# Editing an antibody against a Bacteroidota acyl carrier protein

The target, an acyl carrier protein from Bacteroidota: MEKQELIAKINEVLAEEFEVEIEDITPEANIKSTLMLDSLSLVDMVALIESEFGVKIKGTEVSSILTFEALYDFIYERLA

The starting antibody Fv: VH: QVQLQETGGGLVQPGGSMKISCVTSGFTSSIFLFSWVRQSPGKGLEWVAEIVYLEDFETTYYAPSVKGRFTVSRDDSQNMVYLQMNNLRAEDTGIYYCAQVQGLRRAMPYWGQGTTVTVSS VL: DIVLTQTPLTLPVSPGQRATISCRASQSLYRRKSNFLNWYQQKPGQPPKLLVHAATNLASGVPARFSGSGSGTDFTLTIHPVEPEDFATYYCQQHAQSPLTFGGGTKLEIK

A model of the two together, with the target as the first chain:
Amino acid sequence: MEKQELIAKINEVLAEEFEVEIEDITPEANIKSTLMLDSLSLVDMVALIESEFGVKIKGTEVSSILTFEALYDFIYERLA
Amino acid sequence: QVQLQETGGGLVQPGGSMKISCVTSGFTSSIFLFSWVRQSPGKGLEWVAEIVYLEDFETTYYAPSVKGRFTVSRDDSQNMVYLQMNNLRAEDTGIYYCAQVQGLRRAMPYWGQGTTVTVSS
Amino acid sequence: DIVLTQTPLTLPVSPGQRATISCRASQSLYRRKSNFLNWYQQKPGQPPKLLVHAATNLASGVPARFSGSGSGTDFTLTIHPVEPEDFATYYCQQHAQSPLTFGGGTKLEIK
Repeated sequence: MEKQELIAKINEVLAEEFEVEIEDITPEANIKSTLMLDSLSLVDMVALIESEFGVKIKGTEVSSILTFEALYDFIYERLA
Repeated sequence: QVQLQETGGGLVQPGGSMKISCVTSGFTSSIFLFSWVRQSPGKGLEWVAEIVYLEDFETTYYAPSVKGRFTVSRDDSQNMVYLQMNNLRAEDTGIYYCAQVQGLRRAMPYWGQGTTVTVSS
Repeated sequence: DIVLTQTPLTLPVSPGQRATISCRASQSLYRRKSNFLNWYQQKPGQPPKLLVHAATNLASGVPARFSGSGSGTDFTLTIHPVEPEDFATYYCQQHAQSPLTFGGGTKLEIK
């Protein structure tokens, strides 16, 4: 899967689940503020990524994934 | 395989303190949500406390009936979740279960066998 | 806090019959296209066992005679046909928001 195709899929999945406009999901945007995540919904996002893409995000890794670009790279590297 | 096991229950006098533990093993998920749920003899399930843990982020929640008296915590190095219970009352008597909350709709598919706490003179 | 009210408190049925257990929430449990409502079975001396998650999805290994339905504030667990091993207490549970809460339970008894 091409990276741009993966990015489009990630954005679609996140926009649908968290009920935000897909145009608000930009590479530079902060994930927590854009998706309005709290502690419970952050766990939901981690579970969603594991379910949709088969990529596990460990607790030690989640603190470094602050922007959508970081999330795209994280997932892409573990799928390639 | 996933396993949870509670230990540390027993008899304690009203006003006393007790610490119970939940040993966790076999988890492959990155999700770290654990709840303590209790059950008085012949009664229903009552949620007591919950700990949400992601690295650099930890939040605890308590039922009104135990807030200020109970503290939930964890020790990653020993795969342990704890419940410190202070100023115990007769109504705290029951079986205490540790349950792991699983992602998508926050169901609890994994439960320990429970440990009994008896608060009696 | 979200209050879950289960009815009936006690449900006498004979094996082979249909059992219907209701759970009503004080607020909608519908979030992000799904209901944060789960069902458990508990037999004496045992921890609760997850039966249904997200209102309608059977947990692994749960027989097809169990089903969950409903959305928003009104939910149902149905057992058809009831088997001898199904006599137990059933609880609904929500975690749409903290604190997590349980219903008061429904004891399924042999008639």

The site centers on a helical stretch of the target, where hydrophobic L40, V43, V46, A47 and L48 surround acidic D44. It is flanked by acidic E16, E17 and E19 on one side, and by E50 and the K56 to T60 segment on the other.

Antibody residues carry H: for heavy chain or L: for light chain and are numbered sequentially along each chain. Target residues have no prefix. Each mutant is compared with the parent, the best design so far. All structures and binding effects here come from calculation, not experiment.

## H:R105E + L:F36Y

Q: H:R105, in CDR-H3, forms a salt bridge with E17, while L:F36, in CDR-L1, grazes D44. What follows from reversing that charge and adding a hydroxyl to the ring?

A: Predicted affinity falls, and the parent stays. The mutant has no reliable pose. Glutamate facing E17 would plausibly turn attraction into repulsion, though the tyrosine may also contribute.

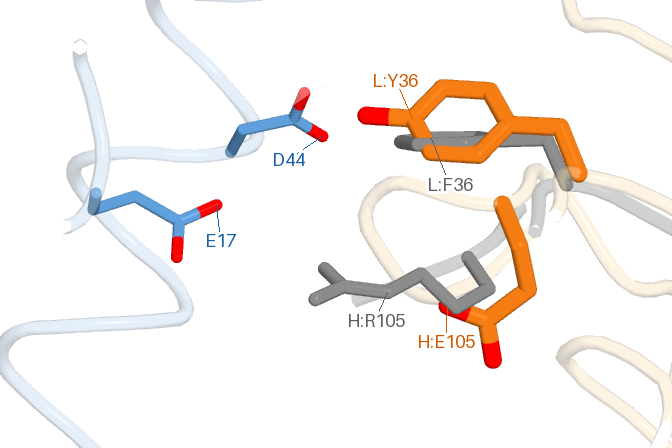
H:R105E + L:F36Y overlaid on the parent's pose near E17 and D44, with old side chains gray, new ones orange and target residues blue. Each close-up shows one of several predicted models, with close polar atoms joined by dashes; a bond that most other predictions lack is treated as absent in the text.

## H:F34V

Q: H:F34, in CDR-H1, has no lasting contact with the target. What does a smaller side chain do here?

A: The edit is predicted to be neutral and is not kept. Valine makes no steady contact either, but the pose shifts: H:L54 trades L42 for V46, H:I31 reaches V46, and H:V52 meets V43. The rearranged packing seems about as good as the old.

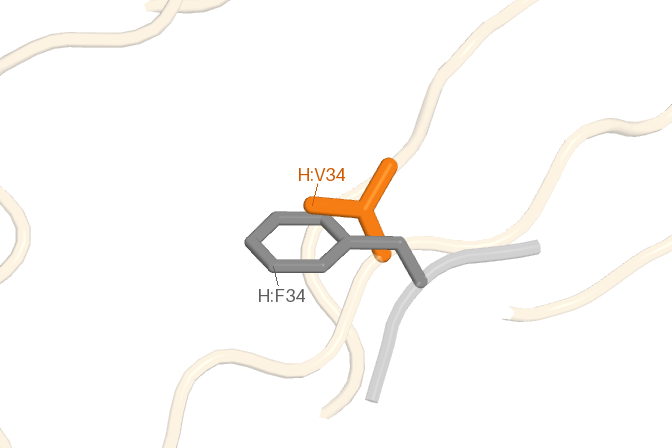
H:F34V, with no target residue close enough to draw.

## H:G103P

Q: H:G103, in CDR-H3, only brushes D44 and A47. How does proline compare?

A: The mutant is predicted to bind more tightly and becomes the parent. Proline packs against A47, neighboring H:L104 gains a backbone hydrogen bond to D44, and H:I31 reaches V46. The ring offers a compact nonpolar surface and probably holds the loop in a shape that suits the helix.

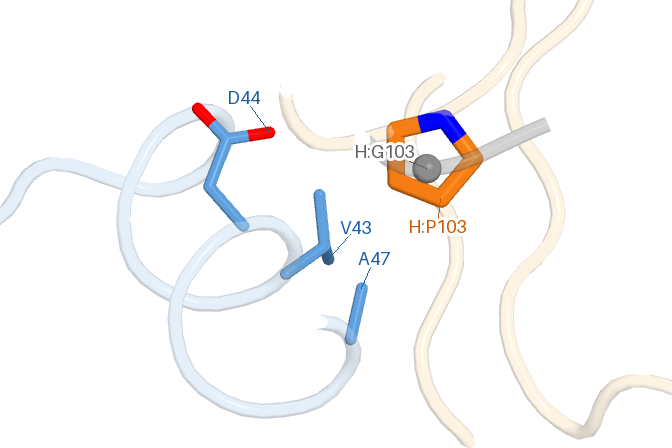
H:G103P beside V43, D44 and A47.

## H:L33M + H:P103H + H:R105E

Q: H:L33 rests on V43, H:P103 rests on A47, and H:R105 pairs with E17. What happens with methionine, histidine and glutamate in their places?

A: This combination is predicted to be strongly deleterious and is dropped. No dependable pose emerges, so the explanation is tentative. The charge reversal again threatens repulsion from E17, while histidine removes proline's constraint and adds polar bulk. Methionine's share is unknown.

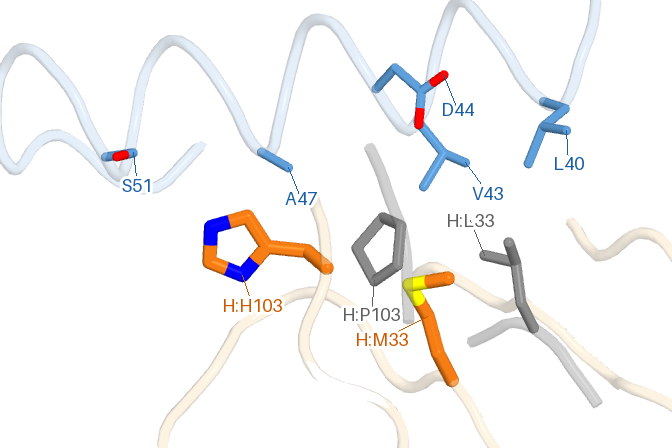
H:P103H + H:L33M near L40, V43, D44 and A47.

## H:F57S + H:P103N + H:L104D

Q: H:F57, in CDR-H2, packs on S39 and L42, and H:P103 on A47. H:L104 lies against D44 and L48, with its backbone bonded to D44. What if all three become polar?

A: Predicted affinity falls sharply, so the parent stands. The mutant cannot be placed with confidence. It likely suffers from giving up nonpolar packing and putting aspartate beside acidic D44, but the edits cannot be separated.

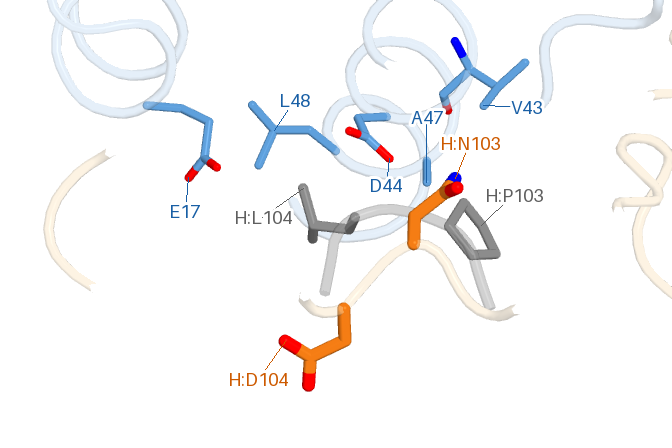
H:L104D + H:P103N overlaid on the parent's pose near E17, D44, A47 and L48.

## H:S30L + H:F57Y

Q: H:S30, in CDR-H1, hydrogen-bonds to the I57 backbone and touches K58. H:F57 packs on S39 and L42. How do leucine and tyrosine fare?

A: Predicted affinity is essentially unchanged, and neither edit is kept. Leucine retains the K58 contact without the hydrogen bond, and tyrosine only skims S39 and L42. The lost contacts appear to matter little in this parent.

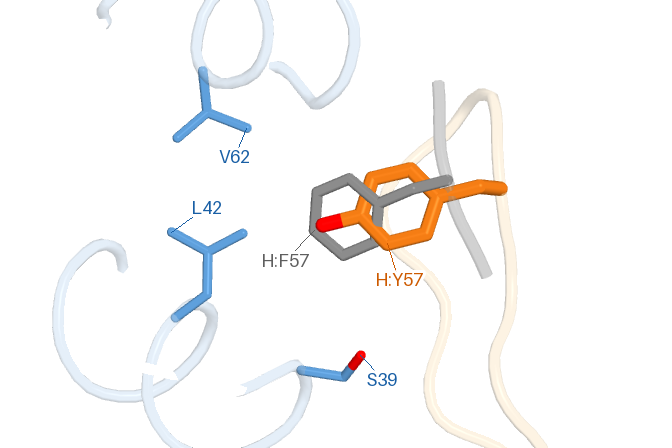
H:F57Y near S39, L42 and V62.

## H:L54Q + H:L104T

Q: H:L54, in CDR-H2, packs on L42, V43 and G59. H:L104 contacts L48 and D44, bonding to the latter through its backbone. What is the effect of two polar replacements?

A: The mutant is predicted to bind much more weakly and is set aside. In a shifted pose, glutamine hydrogen-bonds to the backbones of I57 and G59, while threonine scarcely reaches D44. H:S30 and H:R106 also gain hydrogen bonds, but L:K33 leaves E16. The new bonds apparently cannot repay the lost leucine packing, perhaps because polar groups must shed water to form them.

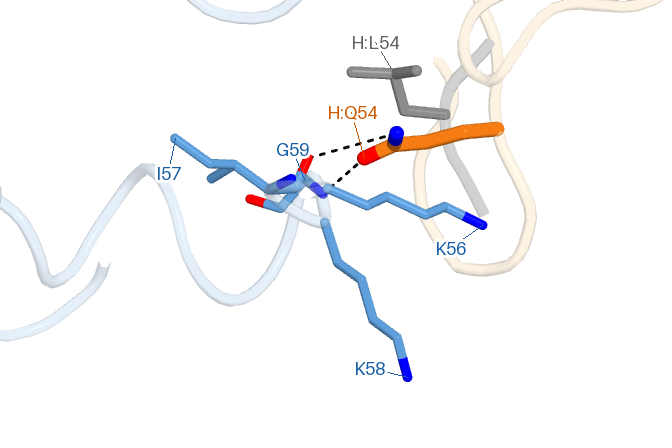
H:L54Q beside K56, I57, K58 and G59.

## H:D56G + L:A96V

Q: H:D56, in CDR-H2, touches and hydrogen-bonds to S63. L:A96, in CDR-L3, has no steady target contact. What comes of removing one side chain and enlarging the other?

A: Predicted affinity rises, and both edits carry forward. Glycine only grazes G59 and T60, and valine stays off the target. Next door, however, H:E55 gains a salt bridge with K58 and a backbone-to-backbone hydrogen bond with G59, while H:S30 bonds to E50. Glycine may let the loop settle against this segment, although valine's part is unresolved.

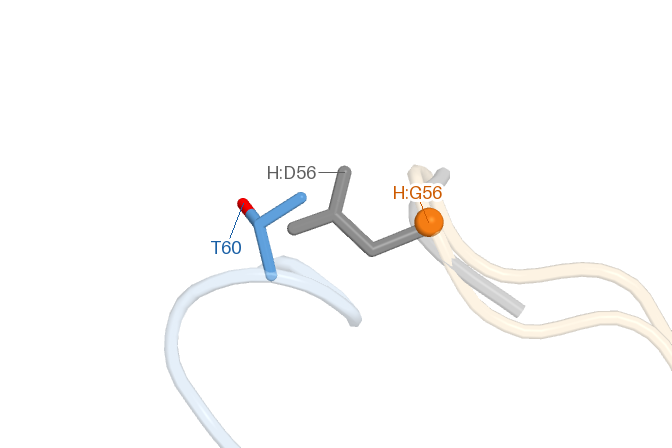
H:D56G near T60.

## H:I31V + L:N57T

Q: H:I31, in CDR-H1, covers V43, V46 and A47. L:N57, in CDR-L2, makes no lasting contact. What do valine and threonine change?

A: The pair is predicted to be deleterious, leaving the parent in place. Valine holds V43 and V46 but loses A47, and threonine contacts nothing steadily. H:L33 gains L40 and H:L54 gains V43. Thinner coverage of A47 may be the cost in this setting, but an indirect effect of threonine is also possible.

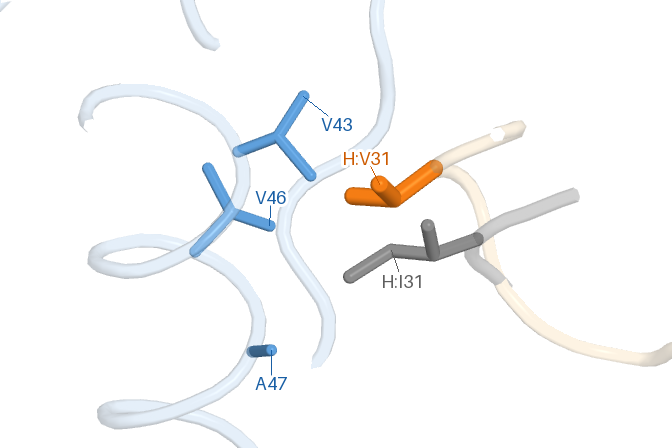
H:I31V against V43, V46 and A47.

## H:S30R + H:E55D + H:F57H + L:S98G

Q: H:S30 bonds to E50. H:E55 pairs with K58 and bonds to the G59 and T60 backbone. H:F57 packs on S39 and V43, and L:S98 brushes L40. Where do these four edits lead?

A: The mutant is predicted to bind more weakly and is not retained. Arginine forms a salt bridge with E50, touches K56 and bonds to the I57 backbone. The shorter aspartate still contacts K58 and G59 but loses the salt bridge and the T60 bond. Histidine and glycine make no steady contact, and packing on V43, L48 and D44 thins elsewhere. These scattered losses probably outweigh arginine's gains.

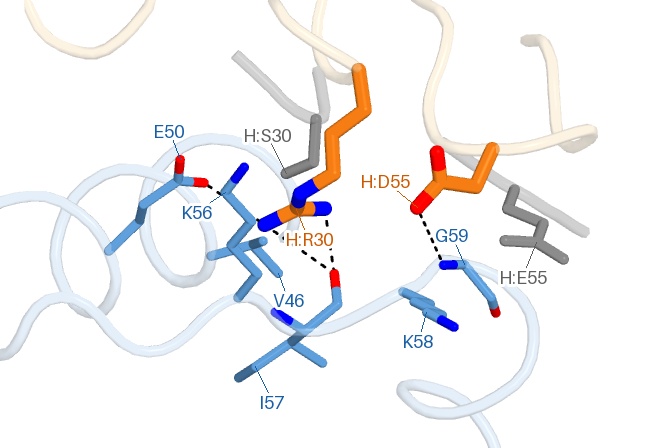
H:S30R + H:E55D near E50, K56, I57, K58 and G59.

## H:I31V + H:F32Q + H:L33I + L:L100A

Q: H:I31 covers V43, V46 and A47, whereas H:F32, H:L33 and L:L100 have no steady target contact in this parent. How does valine fare in this company?

A: The set is predicted to be beneficial and gives the new parent. This time valine reaches all three target residues, and the other replacements remain off the target. The H:S30 backbone gains a bond to E50, while framework residue H:Y61 bonds to S39 and packs on L40. The accompanying edits may reseat the loops so that valine fits, but no single edit can be credited.

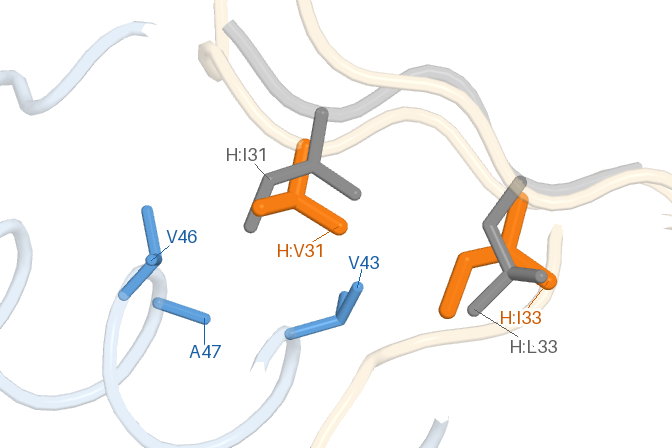
H:I31V + H:L33I near V43, V46 and A47.

## H:F34V + H:F57L + L:K33R

Q: H:F34 makes no steady contact, and H:F57 packs on V43. L:K33, in CDR-L1, touches E19 and bonds to it through the backbone. What results from two smaller hydrophobes and an arginine?

A: Predicted affinity rises, and all three edits are kept. Valine stays off the target, and leucine merely skims V43 and G59. Arginine preserves the E19 contacts while adding packing on E16 and a hydrogen bond to its backbone. Its longer reach and extra donors offer a plausible explanation, though it is not tested alone.

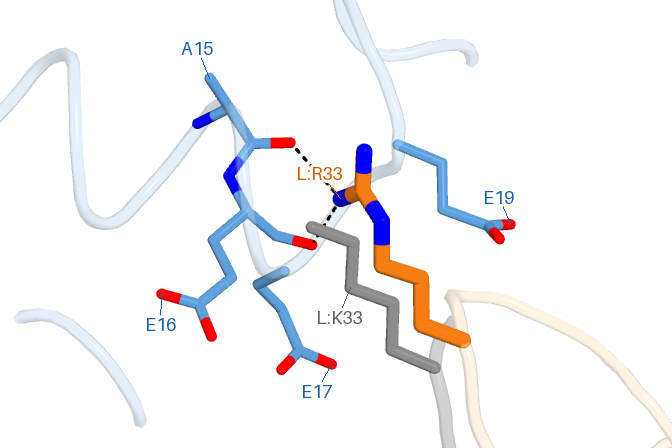
L:K33R beside A15, E16, E17 and E19.

## H:V31I + H:Y53H + H:A107V + L:S98I

Q: H:V31 covers V43, V46 and A47. H:Y53, H:A107 and L:S98 lack steady contacts. What happens when isoleucine returns alongside three other edits?

A: This mutant is predicted to bind more weakly, so the parent remains. H:I31 covers the same residues, L:I98 gains L40, and H:L57 packs on G59. H:H53 and H:V107 stay off the target, and H:S30 loses its backbone bond to E50. That loss may matter, but the contacts do not clearly explain the result.

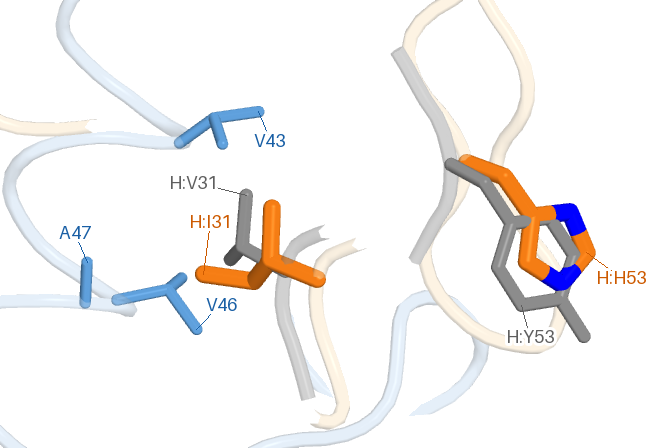
H:V31I + H:Y53H near V43, V46 and A47.

## H:P103V + H:R106M

Q: H:P103 packs on A47. H:R106, also in CDR-H3, forms a salt bridge with D44 and bonds to the L40 backbone. How do valine and methionine perform?

A: Predicted affinity falls, and the edits are discarded. Valine keeps A47, but methionine finds no steady partner. H:E55 also loses its T60 bond, H:Y61 leaves L40, and H:L104 leaves E17. Methionine cannot supply arginine's charge or hydrogen bonds, a likely cost, and removing proline may loosen the loop.

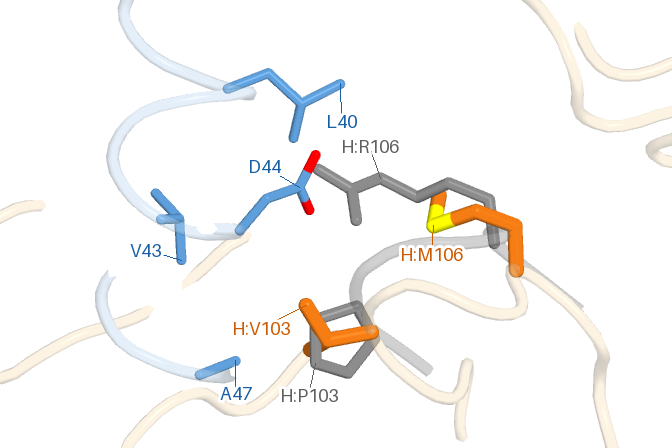
H:P103V + H:R106M near L40, V43, D44 and A47.

## H:G56E + H:L57K + H:R105M + L:R33G

Q: H:G56 grazes G59 and T60, and H:L57 grazes V43 and G59. H:R105 pairs with E17, while L:R33 holds E16 and E19. What does moving the charges around do?

A: The exchange is predicted to be deleterious and is not adopted. Glutamate pairs with K58 and bonds to T60, lysine packs on G59, and H:S29 bonds to E50. Methionine, however, loses E17, and glycine only brushes E19. Some contacts with V43, K58 and T60 also disappear elsewhere. The gains probably cannot replace two arginines at the acidic patch.

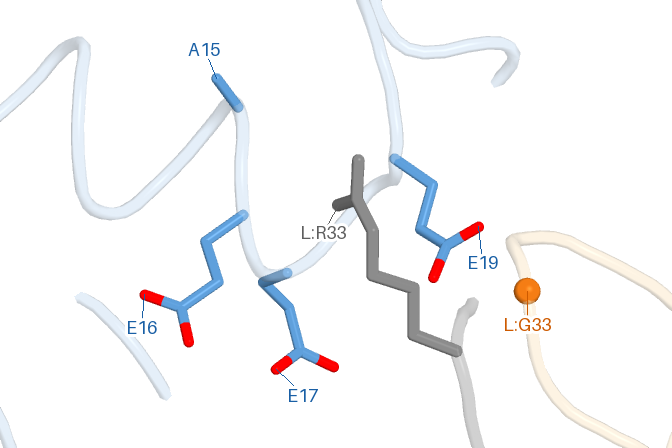
L:R33G beside A15, E16, E17 and E19.

## What this target wants

The best design carries H:I31V + H:F32Q + H:L33I + H:F34V + H:D56G + H:F57L + H:G103P + L:K33R + L:A96V + L:L100A. It is predicted to bind far more tightly than the starting antibody, with a confidently modelled interface.

Its sequence: VH: QVQLQETGGGLVQPGGSMKISCVTSGFTSSVQIVSWVRQSPGKGLEWVAEIVYLEGLETTYYAPSVKGRFTVSRDDSQNMVYLQMNNLRAEDTGIYYCAQVQPLRRAMPYWGQGTTVTVSS VL: DIVLTQTPLTLPVSPGQRATISCRASQSLYRRRSNFLNWYQQKPGQPPKLLVHAATNLASGVPARFSGSGSGTDFTLTIHPVEPEDFATYYCQQHVQSPATFGGGTKLEIK

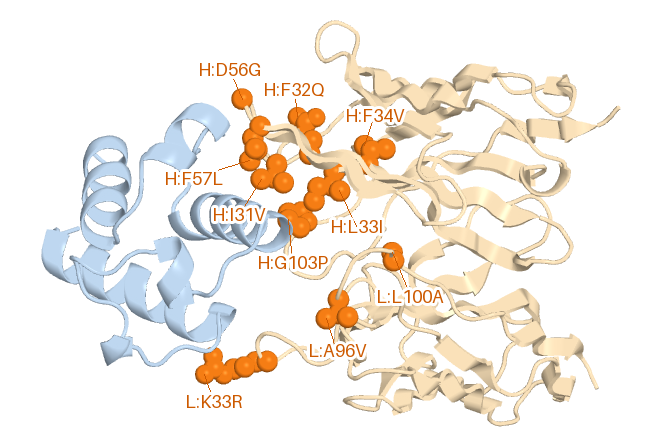
The final complex, with the target pale blue, the antibody pale orange and side chains that differ from the start as orange spheres.

The predictions favor nonpolar side chains over the central helix: H:V31 on V43, V46 and A47, H:V52 on V43, H:L54 on V46, and H:L104 on L48. Proline at H:103, against A47, is the only improvement traced to a single edit.

Toward the acidic residues, they favor arginine: H:R105 at E17, H:R106 at D44, L:R32 at both, and L:R33 along E16 and E19. Hydrogen bonds secure the edges, with H:S30 at E50, H:Y61 at S39, and the H:E55 backbone at G59 and T60, next to a flexible H:G56.

The predictions argue against putting acids near E17 or D44, removing those arginines, and making the central packing residues polar, even when new hydrogen bonds or salt bridges appear. Most of these preferences come from combined edits, so each is best judged together with its neighbors.